# Mutating a minibinder against OsmC

Target, osmotically inducible protein OsmC from Bacteroidota: MDIKISMSYIDDEKFSVKNNSGNNLIVDMYAENKKEHMSPMELLLSALTTCAAVDIVSMIKKRRRDFKDIKAISSGKRVDDSPRYYKSIDIKYLIFSSDLKDNEAERFISLAISKYCSVGATIRPDTILNHCFEIIRD

Starting binder, 87 residues: DYAYFFRRMEELESLYEQAAQAGDEARAEDVAFELDLLFYEMERSESDDEALSRALARRTRQMLAYLISLNPGSRNLREAYREALAQ

Co-folded model of the target and the binder:
Amino acid sequence: MDIKISMSYIDDEKFSVKNNSGNNLIVDMYAENKKEHMSPMELLLSALTTCAAVDIVSMIKKRRRDFKDIKAISSGKRVDDSPRYYKSIDIKYLIFSSDLKDNEAERFISLAISKYCSVGATIRPDTILNHCFEIIRD
Amino acid sequence: DYAYFFRRMEELESLYEQAAQAGDEARAEDVAFELDLLFYEMERSESDDEALSRALARRTRQMLAYLISLNPGSRNLREAYREALAQ
């Protein structure tokens, strides 16, 4: 079936969101000095970063490599004019594995972001998606 | 699409044969990597057609059994075959 969420008003720039499974989060658009929750644009970065990570981890395991952990840092630059969509997004993955090869990691991340990630496929085609990685072997 | 999967499997099978005949273990490993990626792509593919899914699974098992006959010592191929049987 379709993916559904519901939203409820809390405050002029603050809302609650719930899915069919009973999971929830709060979203706000307050300025940095009042910010208490992730903004919609931060949630988009989070969705992209985690969606691609799912494929990366799966491919590492499909290759039967030792997978210990994965972390990432993502940032986005927005256009100046409204609507201020992402001009570019940069993601750096930190992959903890004793035996994953550099060329394998490079291939998996490229495939995850460019081909497999549904969130990546949903983002505007002219948004530039950049990535890099580092493998931590201990 | 399943036509791509069947065609790609045939291509990789042929490349593995060539590597095995040449005794080129590095090249055989490269082909095994591409096979693992293909299998992942097949897993991601959602299909409503059970007949097509069964045909693809059967072709995968047949190919892996054949490749194992070319390189009986390959742990990677045996593990891939075990996974394909569990499907």

The site was mostly helical and rich in positive charge, with target Lys62, Arg63, Arg64, Arg107 and Lys115 alongside hydrophobic Met59, Phe108 and Leu111. Binder helix 2 set Phe33, Leu37 and Tyr40 against this surface and met the basic residues with carboxylates, while its Arg44 paired with target Asp55. Binder helix 4 reached target Lys62 and the loop residue Arg64.

All structures and binding outcomes here were computed predictions, not measurements. In each round, a script mutated the parent sequence, meaning the best binder so far.

## Round 1: Glu34→Phe + Leu37→Phe + Tyr40→Phe

These helix 2 mutations were predicted to impair binding severely, and no reliable pose emerged. Binder Glu34 had paired with target Arg107, and binder Tyr40 had hydrogen-bonded to target Asp55; phenylalanine could do neither. A ring at position 37 may also have crowded target Phe108 and Leu111.

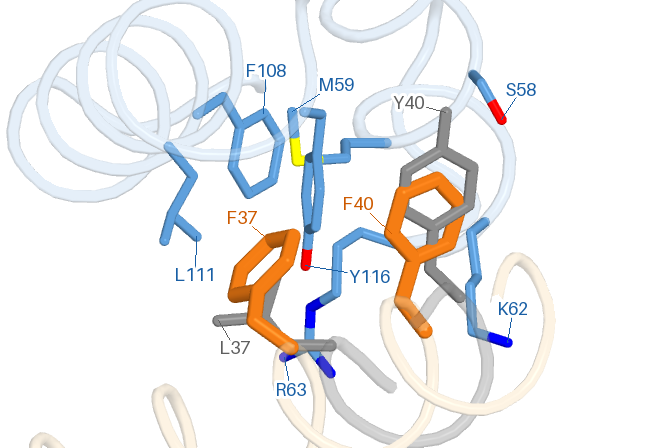
Tyr40→Phe and Leu37→Phe near target Met59, Phe108, Leu111 and Tyr116, with old side chains gray, new ones orange and target residues blue. Throughout, dashed lines are the polar contacts of just the one model drawn; the text goes by what most predictions agree on, which may be fewer bonds.

## Round 2: Glu29→Asp + Arg44→Lys + Glu83→Lys

Together, the three were predicted to impair binding. On helix 2, the shorter Asp29 lost the salt bridge to target Arg63, while binder Lys44 still paired with target Asp55 but no longer touched target Tyr116. On helix 4, Lys83 replaced bridges to target Lys62 and Arg64 with a positive charge near that same lysine, a plausible source of repulsion.

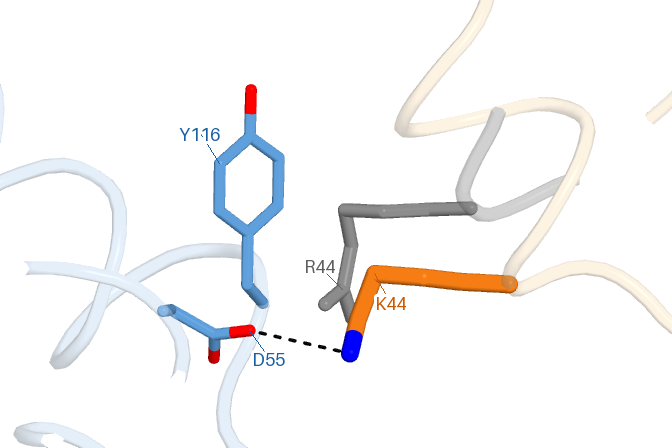
Arg44→Lys beside target Asp55 and Tyr116.

## Round 3: Phe33→Tyr + Leu37→Gln + Tyr40→His

Predicted binding was heavily impaired, and the binder could not be placed with confidence. The original helix 2 side chains had covered target Met59, Phe108 and Leu111. More polar replacements probably suited that patch poorly, since burying a polar group without a partner is costly.

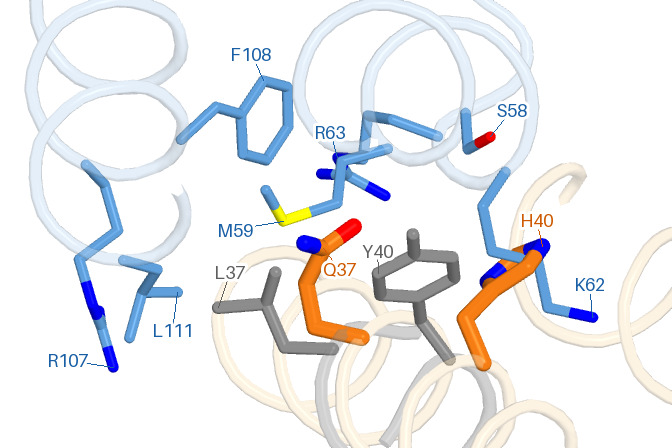
Tyr40→His and Leu37→Gln, overlaid on the parent's pose, near target Met59, Phe108 and Leu111.

## Round 4: Glu29→Asp + Leu37→Ile + Glu43→Asp

This helix 2 set was predicted to improve binding and became the parent sequence. Binder Ile37 lay against target Arg107, Phe108 and Leu111, as leucine had, and binder Asp43 kept the salt bridge to target Lys62. Bridges from binder position 29 to target Arg63 and from binder Glu83 to target Lys62 disappeared, so the contacts did not explain the gain.

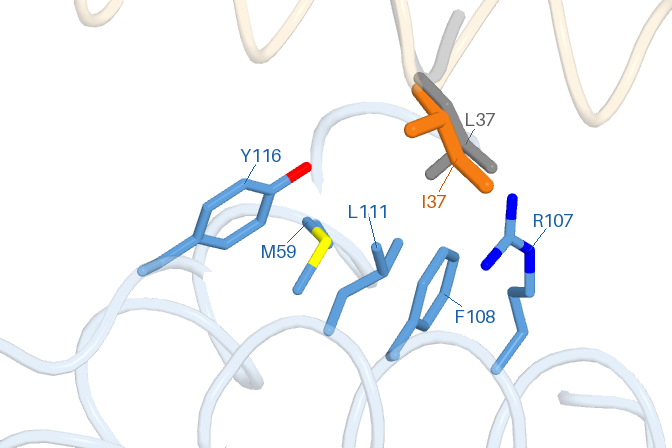
Leu37→Ile among target Met59, Arg107, Phe108 and Leu111.

## Round 5: Glu79→Lys

The charge reversal left predicted binding about the same and was not kept. Lys79, on binder helix 4, lost the salt bridge to target Arg64 but still rested against it, suggesting that this ion pair contributed little.

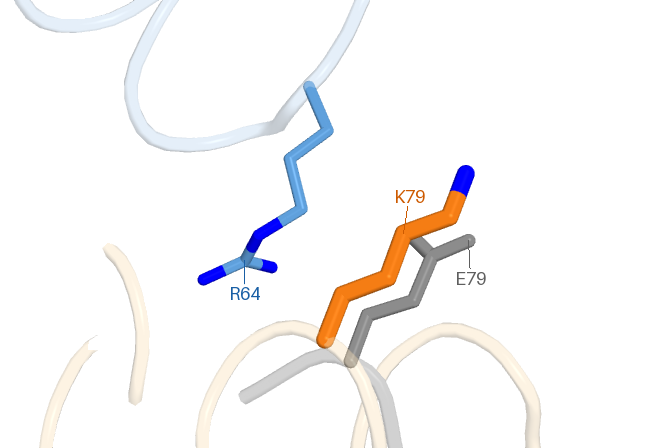
Glu79→Lys next to target Arg64.

## Round 6: Ala32→Val + Arg44→Ala + Ala80→Leu

The combination was predicted to impair binding greatly. Val32 on helix 2 only grazed target Arg63, like the alanine before it, and Leu80 on helix 4 gained packing with target Arg64. Binder Ala44 lost both the bridge to target Asp55 and the contact with target Tyr116, the likeliest cause, though it was not tested alone.

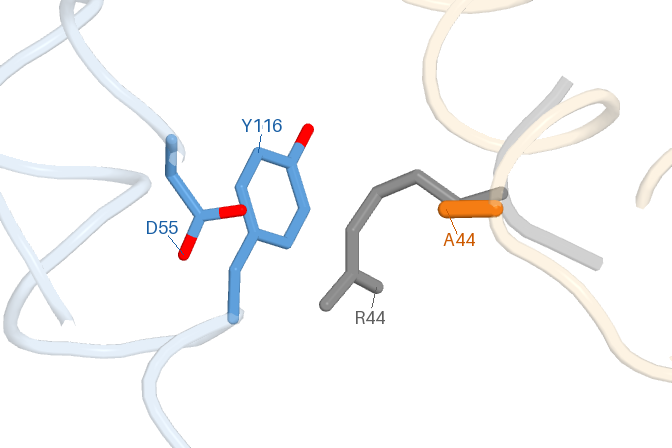
Arg44→Ala with target Asp55 and Tyr116.

## Round 7: Glu41→Leu

This single helix 2 mutation sharply impaired predicted binding and left the pose uncertain. Binder Glu41 had formed a salt bridge with target Lys115 and a hydrogen bond with target Tyr116. Leucine could supply neither, which pointed to the carboxylate as an anchor.

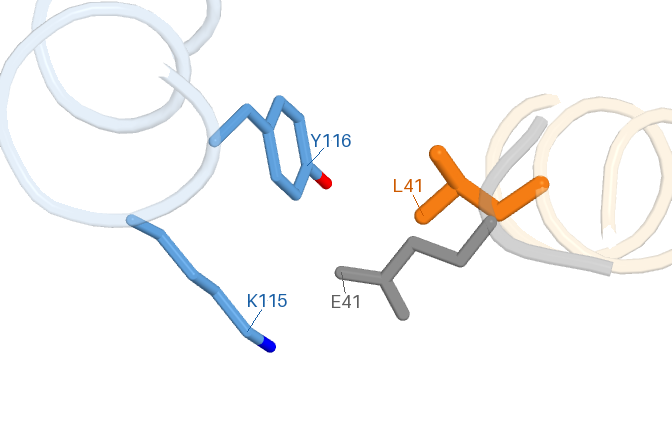
Glu41→Leu, superimposed on the parent's pose, beside target Lys115 and Tyr116.

## Round 8: Glu41→Ser + Glu79→Ser + Glu83→Ala

A large impairment of binding was predicted, with no dependable model of the complex. The mutations removed the helix 2 partner of target Lys115 and two helix 4 partners of target Arg64. Losing three negative charges presumably weakened attraction to this basic site.

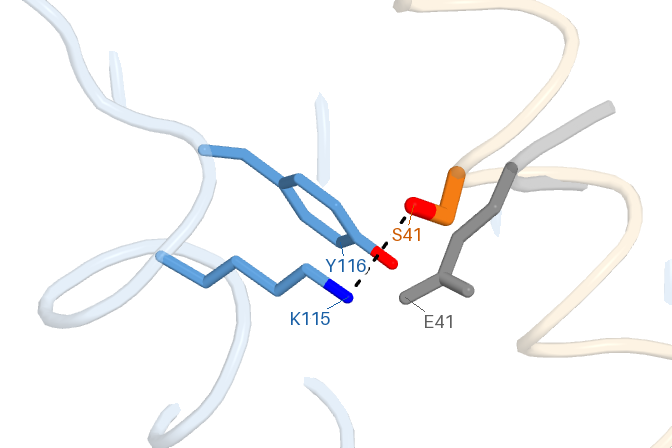
Glu41→Ser near target Lys115 and Tyr116.

## Round 9: Asp29→Tyr + Arg44→Met + Glu83→Tyr

These mutations were predicted to impair binding severely and gave no trustworthy pose. Binder Asp29 had been peripheral, but binder Arg44 and Glu83 had bridged to target Asp55 and Arg64, respectively. Neutral replacements could not form those pairs, which may account for the decline.

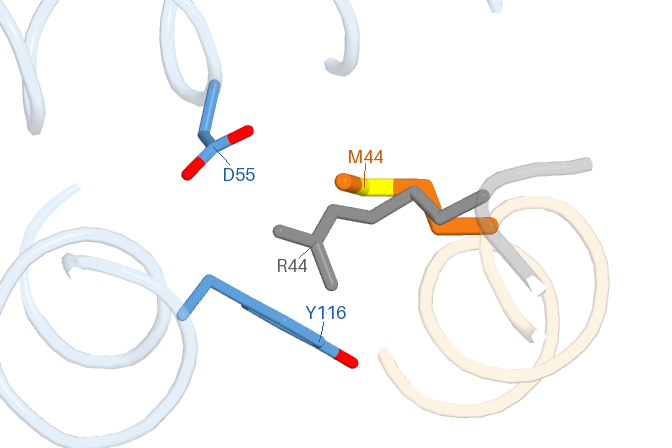
Arg44→Met alongside target Asp55 and Tyr116.

## Round 10: Glu41→Ser

On its own, this mutation was predicted to impair binding. The short, neutral serine scarcely reached target Lys115 and Tyr116, both of which glutamate had engaged. The penalty was smaller than in round 8, implying that the helix 4 mutations there had added to it.

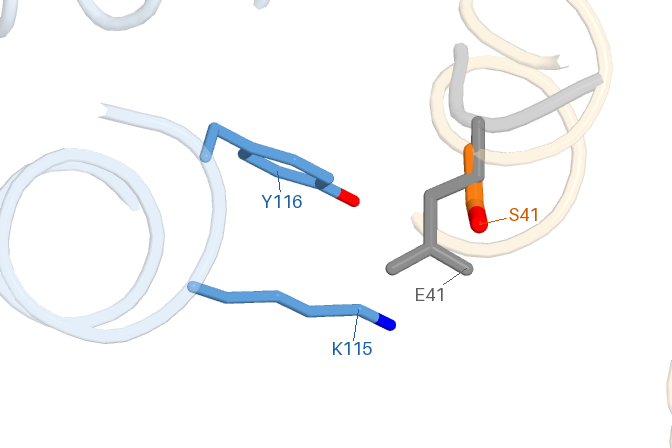
Glu41→Ser with target Lys115 and Tyr116.

## Round 11: Asp29→Glu + Phe33→His + Ile37→Leu

Modelled binding was greatly impaired. Binder Glu29 regained its bridge to target Arg63 and binder Leu37 added contact with target Met59, but binder His33 lost touch with target Arg107. Since the other two mutations restored starting residues, the polar histidine against target Phe108 was a reasonable suspect, although undoing part of round 4 may also have mattered.

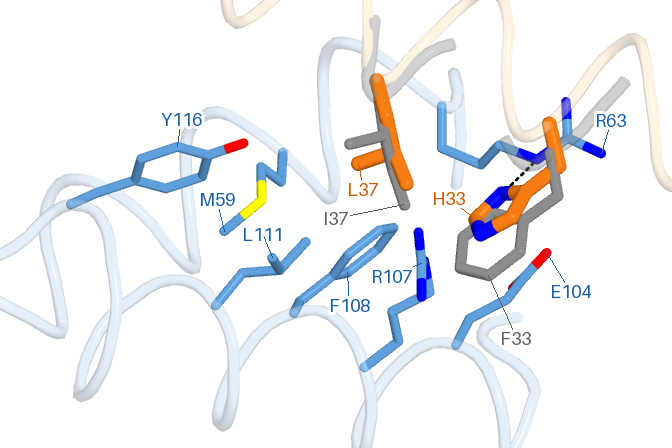
Phe33→His and Ile37→Leu near target Met59, Arg63, Arg107 and Phe108.

## Round 12: Ala32→Glu + Asn76→Asp + Glu79→Asp

The trio was predicted to improve binding and was carried forward. On helix 4, Asp76 turned a hydrogen bond with target Arg64 into a salt bridge, while binder Asp79 lost its own bridge to that arginine but stayed in contact. Glu32 on helix 2 only brushed target Arg63. The new pair or the extra negative charge may have helped; the round did not separate them.

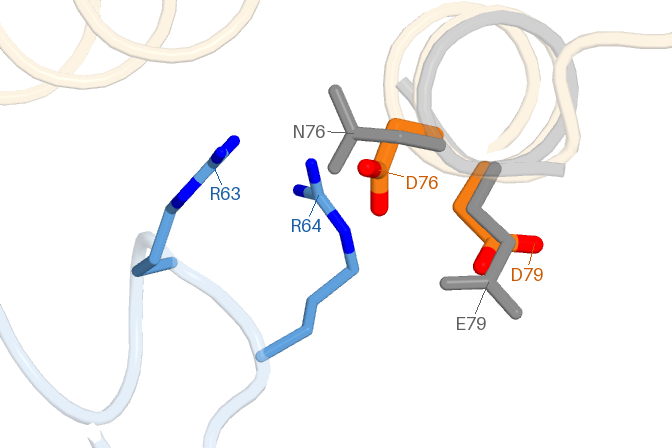
Asn76→Asp and Glu79→Asp beside target Arg63 and Arg64.

## Round 13: Glu34→Leu + Asp43→Pro + Ala80→Gly

Here the prediction was for strongly impaired binding, without a settled pose. Helix 2 lost the carboxylates that had paired with target Arg107 and Lys62. Proline in that helix and glycine in helix 4 may also have destabilized the binder's fold.

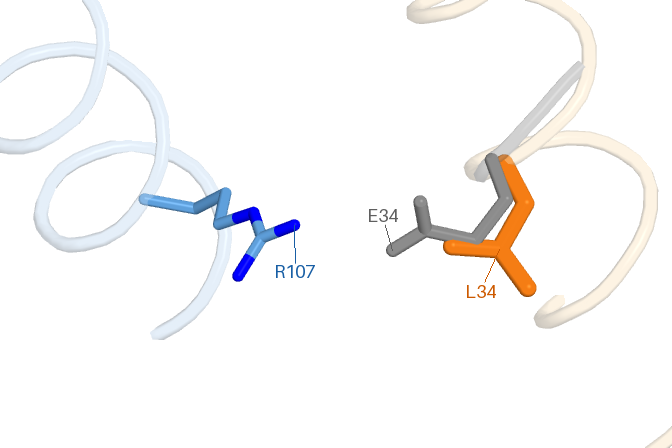
Glu34→Leu next to target Arg107.

## Round 14: Ile37→Ala + Arg44→Tyr + Glu83→Tyr

This set was predicted to impair binding drastically, and the binder's placement was unresolved. Alanine probably left a gap where binder Ile37 had met target Arg107 and Leu111. Neither tyrosine could replace the salt bridges to target Asp55 and Arg64.

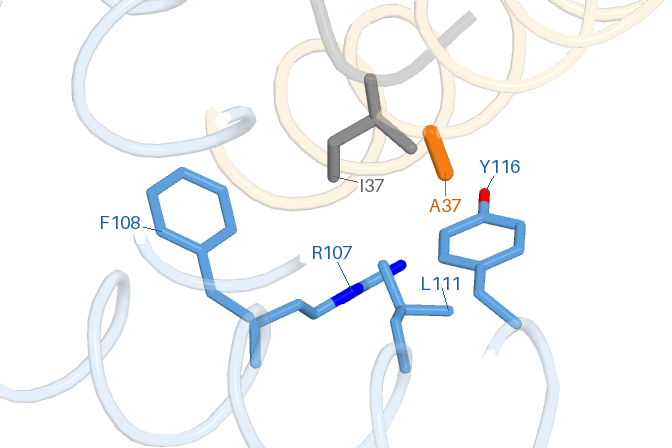
Ile37→Ala among target Arg107, Phe108, Leu111 and Tyr116.

## Round 15: Phe33→Glu + Ile37→Leu + Asp43→Glu

The three helix 2 mutations badly impaired computed binding. Binder Glu33 gave up packing with target Arg107 and Phe108 and put a negative charge near target Glu104. Binder Leu37 still covered the hydrophobic patch and binder Glu43 still paired with target Lys62, so position 33 seemed the main liability. New polar contacts elsewhere did not compensate.

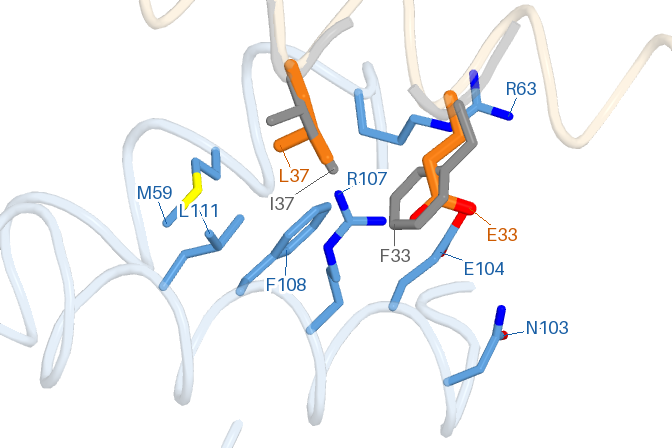
Phe33→Glu and Ile37→Leu near target Arg63, Glu104, Arg107 and Phe108.

## Round 16: Tyr40→Phe + Arg44→Asn + Asp76→Ser

Binding was predicted to be impaired. Binder Phe40 kept most of tyrosine's packing but lacked the hydroxyl that had bonded to target Asp55, and binder Asn44 made no lasting contact. On helix 4, Ser76 lost the bridge to target Arg64. Depriving target Asp55 of both polar partners was a likely contributor.

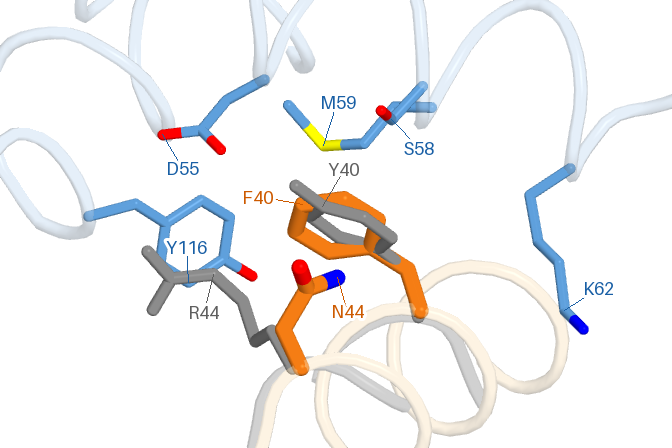
Tyr40→Phe and Arg44→Asn with target Asp55, Ser58, Met59 and Tyr116.

## Round 17: Phe33→Met

Methionine at this helix 2 position was predicted to improve binding and entered the parent sequence. It touched the same target residues as phenylalanine: Arg63, Glu104, Arg107 and Phe108. Nearby, binder Asp29 gained a salt bridge to target Lys101, and binder Asp30 a hydrogen bond to target Asn103.

The flexible, nonpolar chain may have let the helix settle more favorably. The gain came even though binder Arg8 approached the like-charged target Arg107, binder Arg44 lost its hydrogen bond to the target Tyr116 backbone, and binder Asp76 lost its bridge to target Arg64.

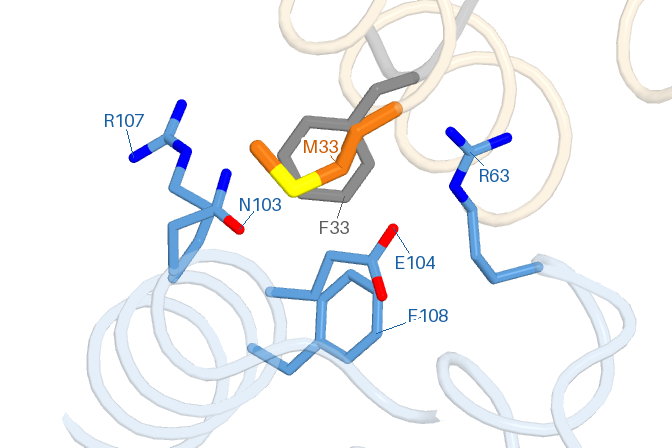
Phe33→Met among target Arg63, Asn103, Glu104, Arg107 and Phe108.

## Round 18: Glu34→Asp + Glu41→Leu + Asp79→Pro

These mutations were predicted to impair binding. Binder Asp34 kept the bridge to target Arg107, and binder Pro79 still touched target Arg64, though it may have strained helix 4. Binder Leu41 lay against target Tyr116 without glutamate's hydrogen bond or its bridge to target Lys115. That loss probably contributed, although the contacts did not show why the penalty was milder than in round 7.

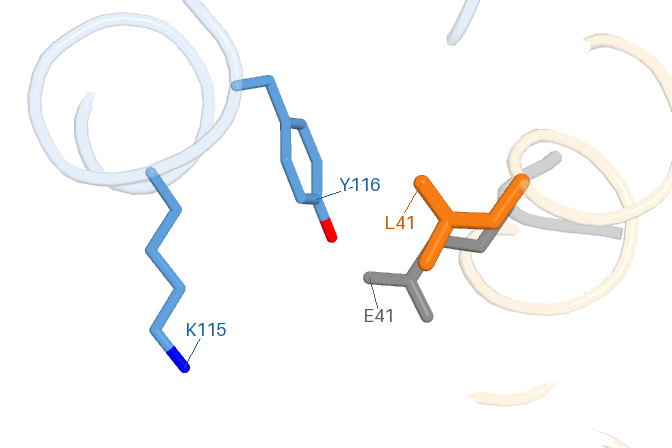
Glu41→Leu beside target Lys115 and Tyr116.

## Round 19: Asp30→Pro + Glu34→Gln + Asp36→Glu

Predicted binding was severely impaired by this helix 2 set. Binder Pro30 lost the hydrogen bond to target Asn103 and may have distorted the helix. Neutral binder Gln34 hardly reached target Arg107, glutamate's former partner, and binder Glu36 kept the bridge to target Arg64 but not to Arg63. Any of these could have contributed.

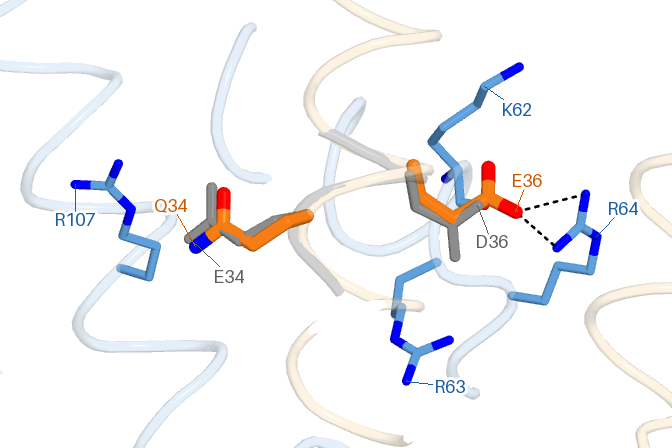
Asp36→Glu and Glu34→Gln near target Lys62, Arg63, Arg64 and Arg107.

## The final design

The best design came from round 17 and was predicted to bind far better than the start. It carried Glu29→Asp + Ala32→Glu + Phe33→Met + Leu37→Ile + Glu43→Asp + Asn76→Asp + Glu79→Asp.

Final binder: DYAYFFRRMEELESLYEQAAQAGDEARADDVEMELDILFYEMDRSESDDEALSRALARRTRQMLAYLISLNPGSRDLRDAYREALAQ

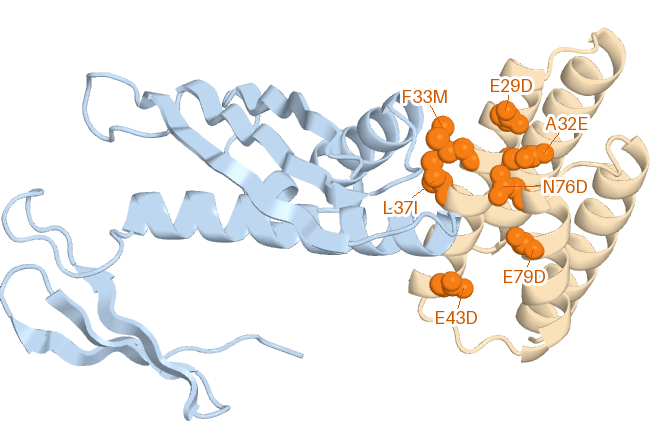
The final complex, with the target pale blue, the binder pale orange and side chains that differ from the start as orange spheres.

## What this target wants from a binder

The predictions favored a hydrophobic stripe on binder helix 2, with methionine at 33 and isoleucine at 37 over the patch around target Phe108 and Leu111, and tyrosine at 40 covering target Met59 while bonding to target Asp55. Of these, only methionine's advantage was shown by a single mutation.

Around that stripe, they favored matched charges. The clearest case was binder Glu41, facing target Lys115 and Tyr116. Combined mutations also supported binder Arg44 against target Asp55, and acidic residues at binder positions 34, 36, 43, 76 and 83 toward target Arg107 and the basic stretch from Lys62 to Arg65. Binder position 79 tolerated a charge reversal.

The predictions disfavored designs that put polar residues at binder positions 33 or 37, made 37 much larger or smaller, replaced Glu41 or Arg44, stripped away several carboxylates, or introduced proline into the contacting helices.